Mutating a minibinder against a bacterial DUF3800 domain-containing protein

Target sequence: MGRLYLFADEAGDFAFTRGDNVPRYFILGTVVLESCDIGTELLALRRDMAWRKMPLGDYFHASTDKQSVRNEVFELLKSAKFQIHATIMEKSKAQPQVRESRERFYKYGWLYHFRHSQKHYLTAGEELHITAASVGTKKGQGAFTDAVNDVVQQTIGRRQWATSFWPSASDPCLQVADYCIWAIQRKWEREDARSYALIRDKVVHEYDMWAHGGKHYY

Starting binder sequence: NGLKYELLLVTPKSKSDEKDPKTRVVLADADFVATSPDGEFHPYYVKIKVVGGKVEVTKASLPEVVKLADAKAQVEKNKDAIVALVN

Here is the predicted structure of the unmutated complex.
């Protein structure tokens, strides 16, 4: 019996409107690791990239990294073994009571995501450590952390678990999640599956939450 | 109407300072989903007051397909689970 490590991130925003710069989807995703060795490997890659004078930012962040940096990160991810789970929420299909606040919208996302994904990796008596990237302002972070904790507490049963919340810059395994979720977002938002194809074999669950609903509320 | 209901989550929001369980007041949100026969689902929630093992709906945020009377009936049907989850 071991411990699994989940690293969570999201893509999109809580803008419930249409516009050229407004993502159509909110995507909640988790990567499931049996060990955090991929994070150590990512740091080693980063030191090697720095030695080679590659154009690095302050930490790995797919949306702002240069393509040359992304190419090497995805090659590392491609060779690794882990699971990716994603819940896709088409924002205009969210019923008004679901999107009354961004905290409530996030909570529904976590509830459905965790409820449906856990069967794919919680198959024995595994312990679970969930690390999520910090979301929103300092004032709003408490509601997001409460949402995660409440969902886990009420859905995981008797299993030992813990949660941690810190910025993606602090944890290379959160940066792994960032890259994976960015690739999924590119596919859903831009129909650009080039990065997604490199991690596709690790995507275990990719759930379009309102696929069967046809109604748009805006 | 054929809707299938499920209680998904109960989130305590506040508890009064009363020591006696019969008079202690817990305010909470209870999140449900109603699923139509064709598989379309309608998440919703009600605000509840829990006192002495009794559960009262104080406010509801419902989709058109879910009637208030039915939402209240679902709270009563799930009363014991709700009370356990707010402790």
């Amino acid at each position: 019996m071991g411990r699994l490590y989940l690293f969570a991130d999201e893509a999109g925003d809580f803008a419930f409107t249409r516009g050229d710069n407004v993502p159509r989807y909110f995507i909640l995703g988790t990567v499931v690791l049996e060990s955090c060795d991929i994070g150590t490997e990512l740091l080693a890659l980063r030191r090697d990239m720095a030695w080679r004078k590659m154009p690095l930012g302050d930490y790995f962040h797919a949306s702002t990294d240069k393509q040359s940096v992304r190419n090497e990160v995805f090659e590392l991810l491609k060779s690794a073994k882990f699971q990716i789970h994603a819940t896709i929420m088409e924002k205009s299909k969210a019923q008004p009571q679901v999107r009354e606040s961004r905290e409530r919208f996030y909570k529904y996302g976590w509830l459905y995501h965790f409820r449906h994904s856990q069967k794919h990796y919680l198959t024995a008596g595994e312990e679970l450590h969930i690390t999520a990237a910090s979301v929103g302002t300092k004032k709003g972070q408490g509601a997001f952390t409460d949402a995660v904790n409440d969902v886990v507490q009420q859905t995981i049963g008797r299993r030992q678990w813990a949660t941690s919340f810190w910025p993606s810059a602090s944890d290379p395994c959160l940066q792994v999640a960032d890259y994976c979720i960015w690739a999924i977002q590119r596919k859903w938002e831009r129909e650009d599956a080039r990065s997604y194809a490199l991690i596709r074999d690790k995507v275990v669950h990719e759930y379009d939450m309102w696929a069967h609903g046809g109604k748009h509320y805006y | 109407n054929g809707l299938k209901y499920e209680l998904l989550l109960v989130t305590p929001k506040s508890k009064s300072d009363e020591k006696d369980p019969k008079t202690r007041v817990v305010l909470a949100d209870a999140d449900f989903v109603a699923t139509s026969p064709d598989g379309e689902f309608h998440p919703y929630y009600v605000k509840i007051k829990v006192v002495g093992g009794k559960v009262e709906v104080t406010k509801a945020s419902l989709p058109e397909v879910v009637k208030l009377a039915d939402a209240k009936a679902q709270v009563e049907k799930n009363k014991d689970a709700i009370v356990a989850l707010v402790n």

All structures and binding effects here are computed predictions, not measurements, and may be mistaken.

Round 1. The starting binder is the template, the best design so far, and receives P43Q and Y45R in its third strand. Pro43 rests against target Val98 and Tyr108, its backbone hydrogen-bonded to Gln97, while Tyr45 lies along target Glu100 and Arg104, hydrogen-bonding to the glutamate. When both mutations are introduced, predicted binding is greatly weakened. No reliable complex emerges. An arginine beside target Arg104 may be repelled, but either mutation could be responsible.

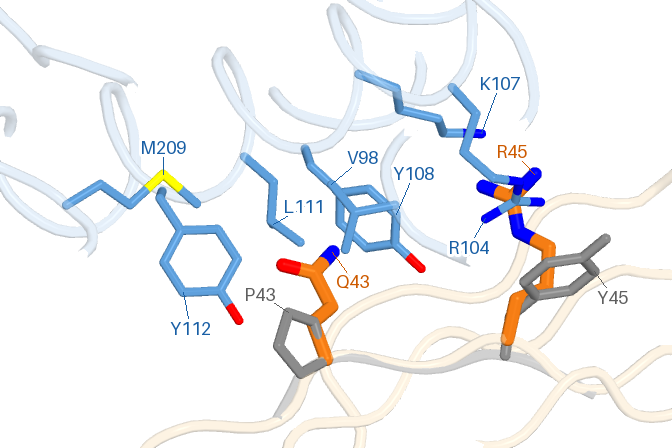
P43Q and Y45R laid onto the template's pose near target Val98, Arg104 and Tyr108, with old side chains gray, new ones orange and target residues blue. Each close-up shows one of several predicted models, with close polar atoms joined by dashes; only those that persist from model to model count as bonds in the text.

Round 2. Y45F removes the hydroxyl from Tyr45, which hydrogen-bonds to target Glu100. The binder bearing Y45F is predicted to engage the target about as tightly as the template does. The bond disappears but the ring still lies against Glu100 and Arg104, suggesting that it matters more than the hydroxyl.

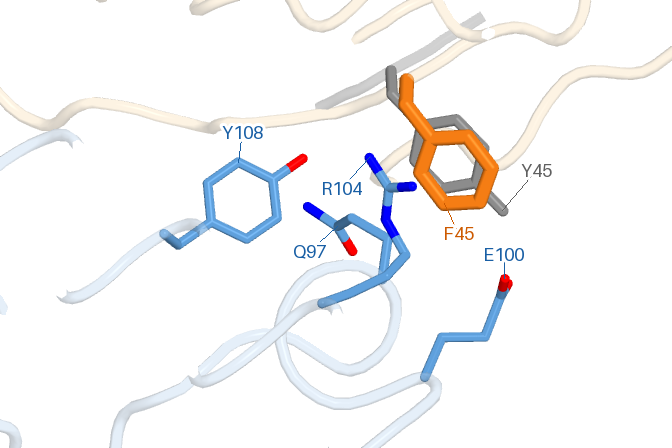
Y45F with target Glu100 and Arg104.

Round 3. D31N neutralizes Asp31, a second-strand residue that forms a salt bridge with target Arg104 and both touches and hydrogen-bonds to Tyr108. In the model, D31N appears to impair binding. The variant has no dependable placement on the target. Asparagine is nearly the same size as aspartate, so the lost charge is the likely cause.

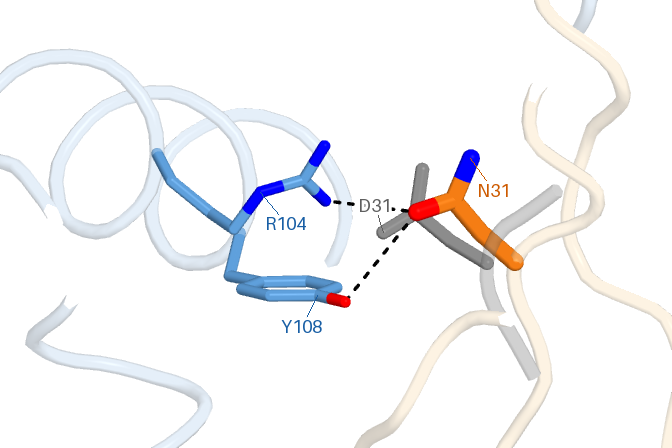
D31N with target Arg104 and Tyr108.

Round 4. E40F replaces Glu40, a third-strand residue that only grazes target Gly213. The E40F variant, modelled in complex with the target, is seemingly no different as a binder. The ring settles against the target loop at His212 and Gly213, but this contact apparently adds little alone.

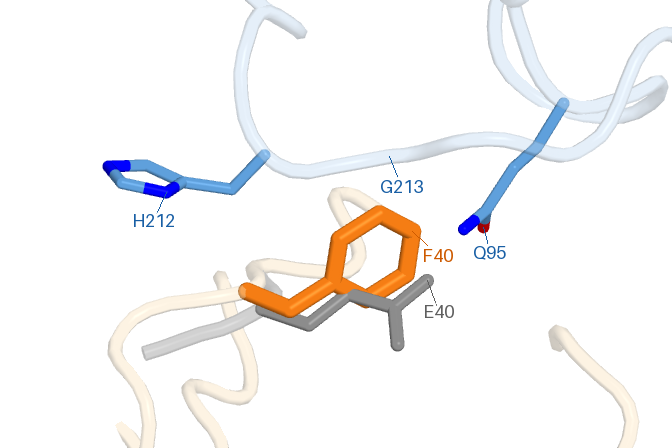
E40F with target His212 and Gly213.

Round 5. D31H and Y45K alter the Asp31 that pairs with target Arg104 and the Tyr45 that lies along Glu100 and Arg104. When they enter the template, computed binding is sharply weakened. No credible pose is found. Removing an acid and adding a base near the same arginine is probably unfavorable, though their separate shares are unknown.

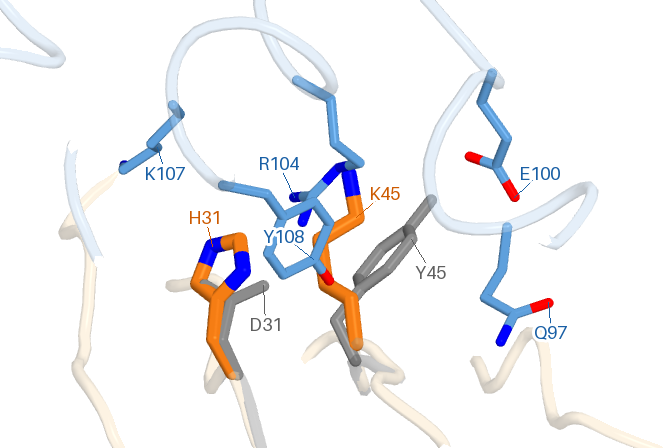
D31H and Y45K laid onto the template's pose near target Glu100, Arg104 and Tyr108.

Round 6. F41Y adds a hydroxyl to Phe41, whose third-strand ring nestles among target Tyr112, Met209 and Trp210. The binder bearing F41Y is expected to hold the target roughly as tightly as the template does. Tyr41 gives up that packing and makes a backbone hydrogen bond to target Gln95, perhaps an even trade.

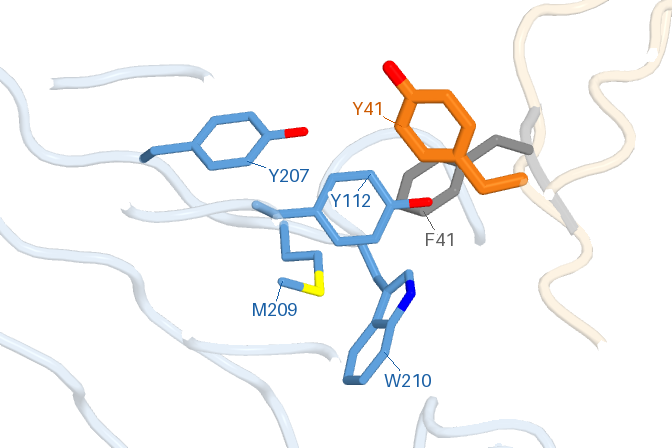
F41Y with target Tyr112, Met209 and Trp210.

Round 7. P63K changes Pro63, a loop residue leaning on target Gln97. P63K appears to have no real effect on predicted binding. The lysine hydrogen-bonds to target Gln95. Elsewhere, binder Leu8 and Pro43 gain contacts while Leu9 and Phe41 lose some, and these shifts may cancel.

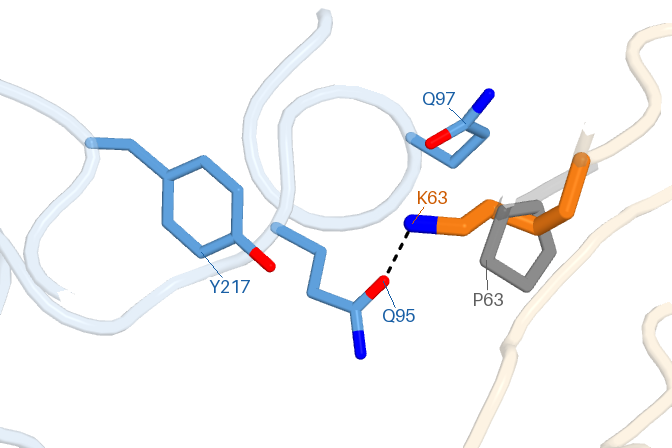
P63K with target Gln95 and Gln97.

Round 8. S61N enlarges Ser61, which hydrogen-bonds from the fourth strand to target Glu100. The modelled S61N variant is seemingly a weaker binder. Asn61 keeps the bond and reaches target Gln97, but binder Pro63 leaves Gln97 and Phe41 leaves Met209. The bulkier side chain may nudge its neighbors out of place.

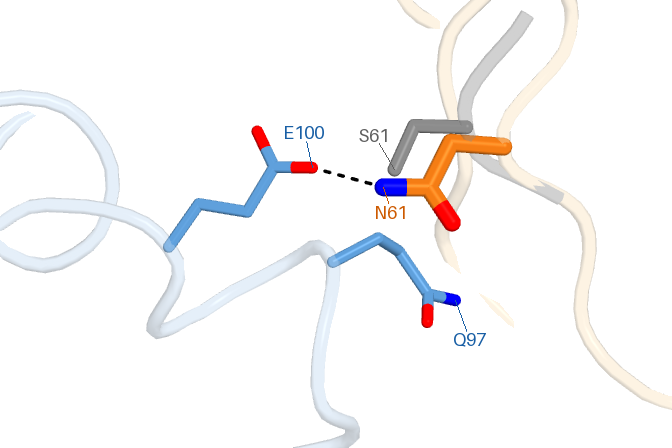
S61N with target Gln97 and Glu100.

Round 9. E40F is paired with P43I, replacing the Glu40 that skims target Gly213 and the Pro43 that sits on Val98 and Tyr108. With both introduced, predicted binding is improved, and this variant becomes the template. Phe40 touches Gly213. Ile43 retains the backbone bond to target Gln97 and now contacts Tyr108 and Tyr112, although binder Lys47 comes near the like-charged target Arg104. Since E40F alone was neutral, isoleucine's reach to Tyr112 may explain the gain, but the mutations could also cooperate.

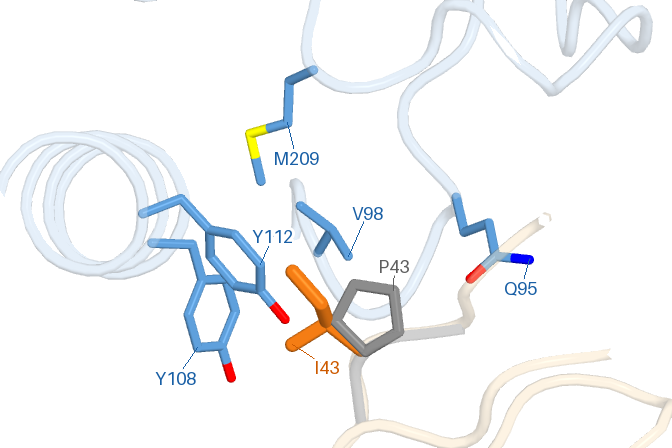
P43I with target Val98, Tyr108 and Tyr112.

Round 10. L9N puts a polar amide in place of Leu9, which fits against target Lys107, Leu111 and Gln154 from the first strand. The binder bearing L9N is predicted to engage the target far less tightly than the template does. The binder shifts, Asn9 hydrogen-bonds to target Tyr108, and binder Val10 loses its backbone bond to Gln154. Leucine's hydrophobic bulk probably anchors this strand between the target's helices.

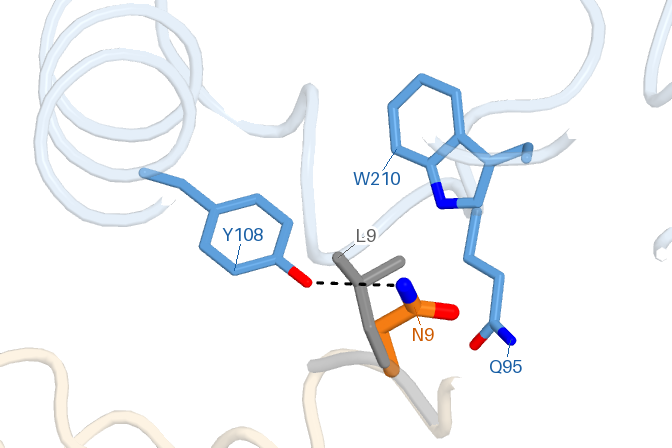
L9N with target Gln95, Tyr108 and Trp210, the old binder laid onto the new pose.

Round 11. I43P restores proline where Ile43 meets target Tyr108 and Tyr112, and Y45F removes the hydroxyl that bonds to target Glu100. Together they appear to impair modelled binding severely. Pro43 returns to Val98 and Tyr108 without reaching Tyr112, Phe45 keeps only its ring contacts, and binder Leu9 slips off target Leu111. Y45F was tolerated earlier, so suspicion falls on proline, though the hydroxyl may matter more in this setting.

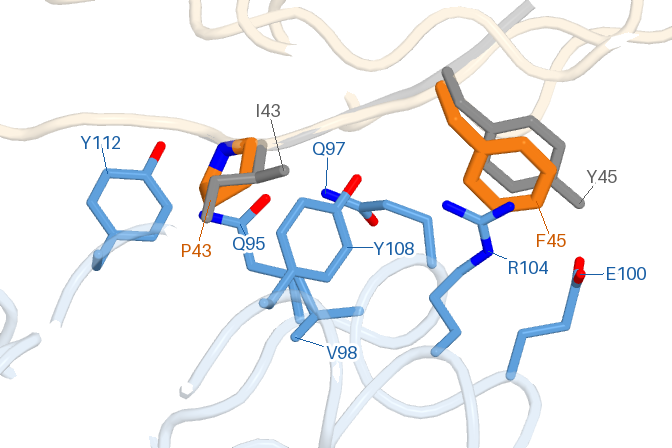
I43P and Y45F with target Val98, Glu100, Arg104, Tyr108 and Tyr112.

Round 12. L8K and F41Y change two residues that touch target Tyr112: Leu8, which also meets Leu111, and Phe41, which also meets Met209 and Trp210. The modelled variant is seemingly a much weaker binder. Lys8 still touches Leu111 but brings positive charge near target Arg115. Tyr41 again swaps its packing for a backbone bond to target Gln95, and binder Phe40 and His42 lose their contacts. Repulsion and lost hydrophobic contact could both contribute.

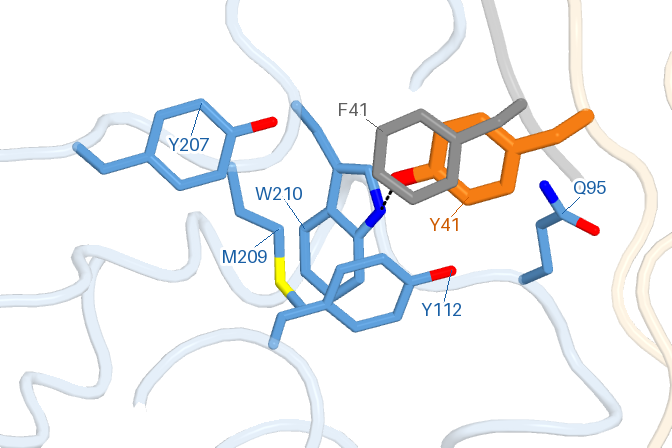
F41Y with target Gln95, Tyr112, Met209 and Trp210.

Round 13. V10H replaces Val10, whose backbone hydrogen-bonds to target Gln154, and G39Y replaces Gly39, which just brushes target His212. When these are introduced, predicted binding is greatly weakened. The complex cannot be modelled with confidence. Either ring might crowd the interface, and losing glycine might strain the backbone, but the cause is unresolved.

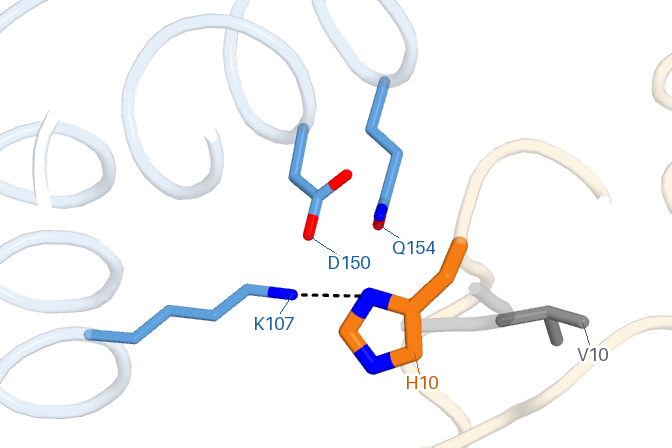
V10H with target Lys107, Asp150 and Gln154.

Round 14. L9F enlarges the leucine set against target Lys107, Leu111 and Gln154, while I43V shortens the isoleucine on Tyr108 and Tyr112. This binder is expected to engage the target much less tightly than the template does. It finds no trustworthy pose. Phenylalanine may be too large or valine too short, and neither is tested alone.

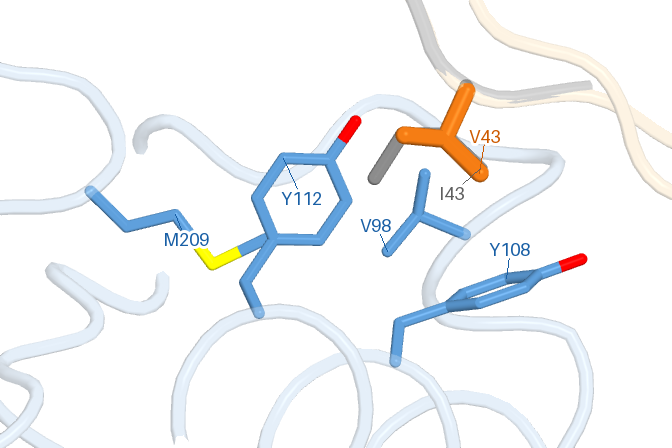
I43V laid onto the template's pose near target Tyr108 and Tyr112.

Round 15. I43D places an acid where Ile43 touches target Tyr108 and Tyr112 and bonds through its backbone to Gln97. I43D appears to improve predicted binding and is carried into the template. Asp43 preserves these contacts and adds a hydrogen bond to Tyr112, while binder Lys47 no longer lies close to target Arg104. Tyrosine offers a hydroxyl as well as a ring, and aspartate probably exploits both.

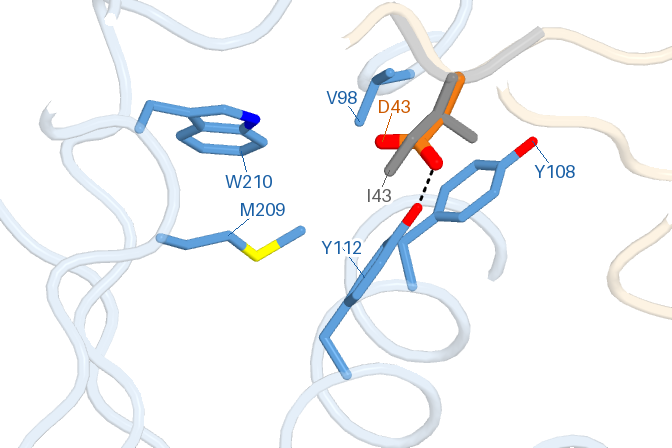
I43D with target Tyr108 and Tyr112.

Round 16. T11S trims a methyl group from Thr11, a first-strand residue hydrogen-bonded to target Lys107. The modelled T11S variant is seemingly a stronger binder and becomes the template. Ser11 keeps the bond. Binder Asp38 gains a backbone hydrogen bond to target His212 and binder Leu85 reaches Gln154, while Leu9 leaves Leu111. The local contact does not explain the gain, though a smaller side chain may let the binder settle differently.

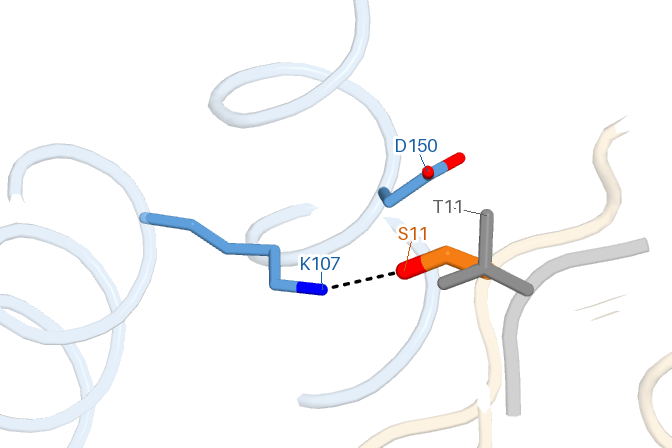
T11S with target Lys107 and Asp150.

Round 17. F41Y is applied to the current template, where Phe41 still sits among target Tyr112, Met209 and Trp210. When it is introduced here, computed binding is weakened. Tyr41 keeps only Tyr112, and although binder Phe40 reaches Trp210, Asp38 loses its bond to target His212. The hydroxyl probably suits this hydrophobic patch poorly, and unlike in round 6, no bond to Gln95 compensates.

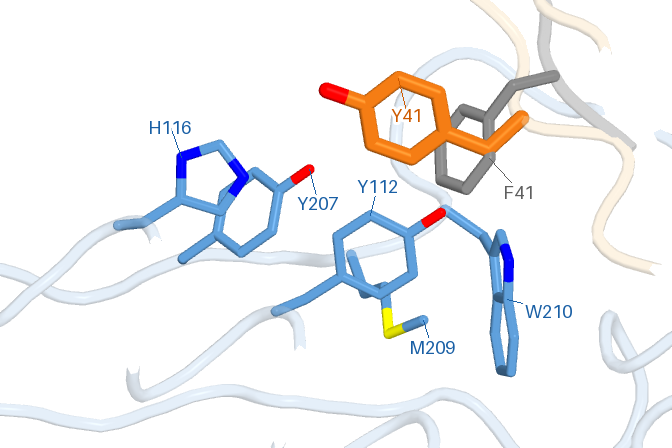
F41Y with target Tyr112, Met209 and Trp210.

Round 18. S11D puts a negative charge on the position where Ser11 hydrogen-bonds to target Lys107. The binder bearing S11D is predicted to engage the target far less tightly than the template does. Asp11 forms a salt bridge with Lys107 but also approaches target Asp150. Repulsion between the acids likely outweighs the new pairing.

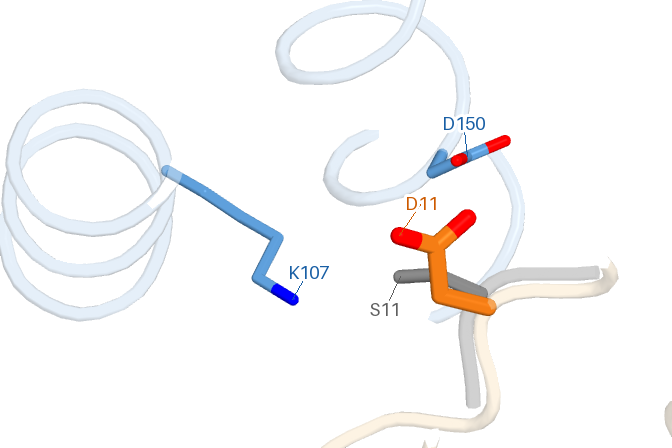
S11D with target Lys107 and Asp150.

The best design is the template from round 16, which carries T11S, E40F and P43D relative to the start. It is predicted to bind far better than the starting binder, through a confidently modelled interface.

Final binder sequence: NGLKYELLLVSPKSKSDEKDPKTRVVLADADFVATSPDGFFHDYYVKIKVVGGKVEVTKASLPEVVKLADAKAQVEKNKDAIVALVN

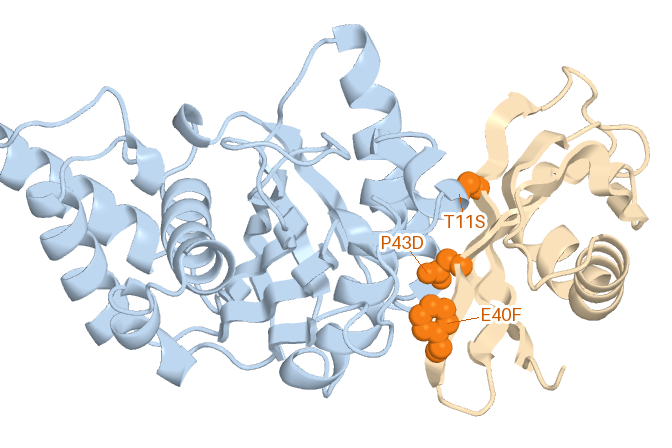
The whole final complex, with the target pale blue, the binder pale orange and the side chains that differ from the start as orange spheres.

The predictions favor a binder whose strands present acids to the basic residues on the target's helices. Binder Asp31 pairs with Arg104 and Lys107 and seems to need its charge. Binder Asp29 and Glu6 pair with Arg104 and Arg115, though neither was varied. At binder position 43, aspartate is the most favored residue tried, touching target Tyr108 and Tyr112 and hydrogen-bonding to the latter.

The models also favor hydrophobic anchors: leucine at binder position 9 beside target Val151 and Gln154, phenylalanine at 41 against Tyr112, Met209 and Trp210, and probably leucine at 8 against Leu111. An aromatic ring suits binder position 45 along target Glu100 and Arg104, while Phe40 on the His212 loop has no demonstrated benefit alone. Small, neutral serines do best among the residues tried at binder positions 11 and 61.

The predictions argue against an acid at binder position 11 near target Asp150, an amide at 9 or 61, and tyrosine at 41 in the mature interface. Positive charge at 8 or 45, near the target's arginines, and large rings at 9, 10 or 39 also look risky, although those were tested only in pairs.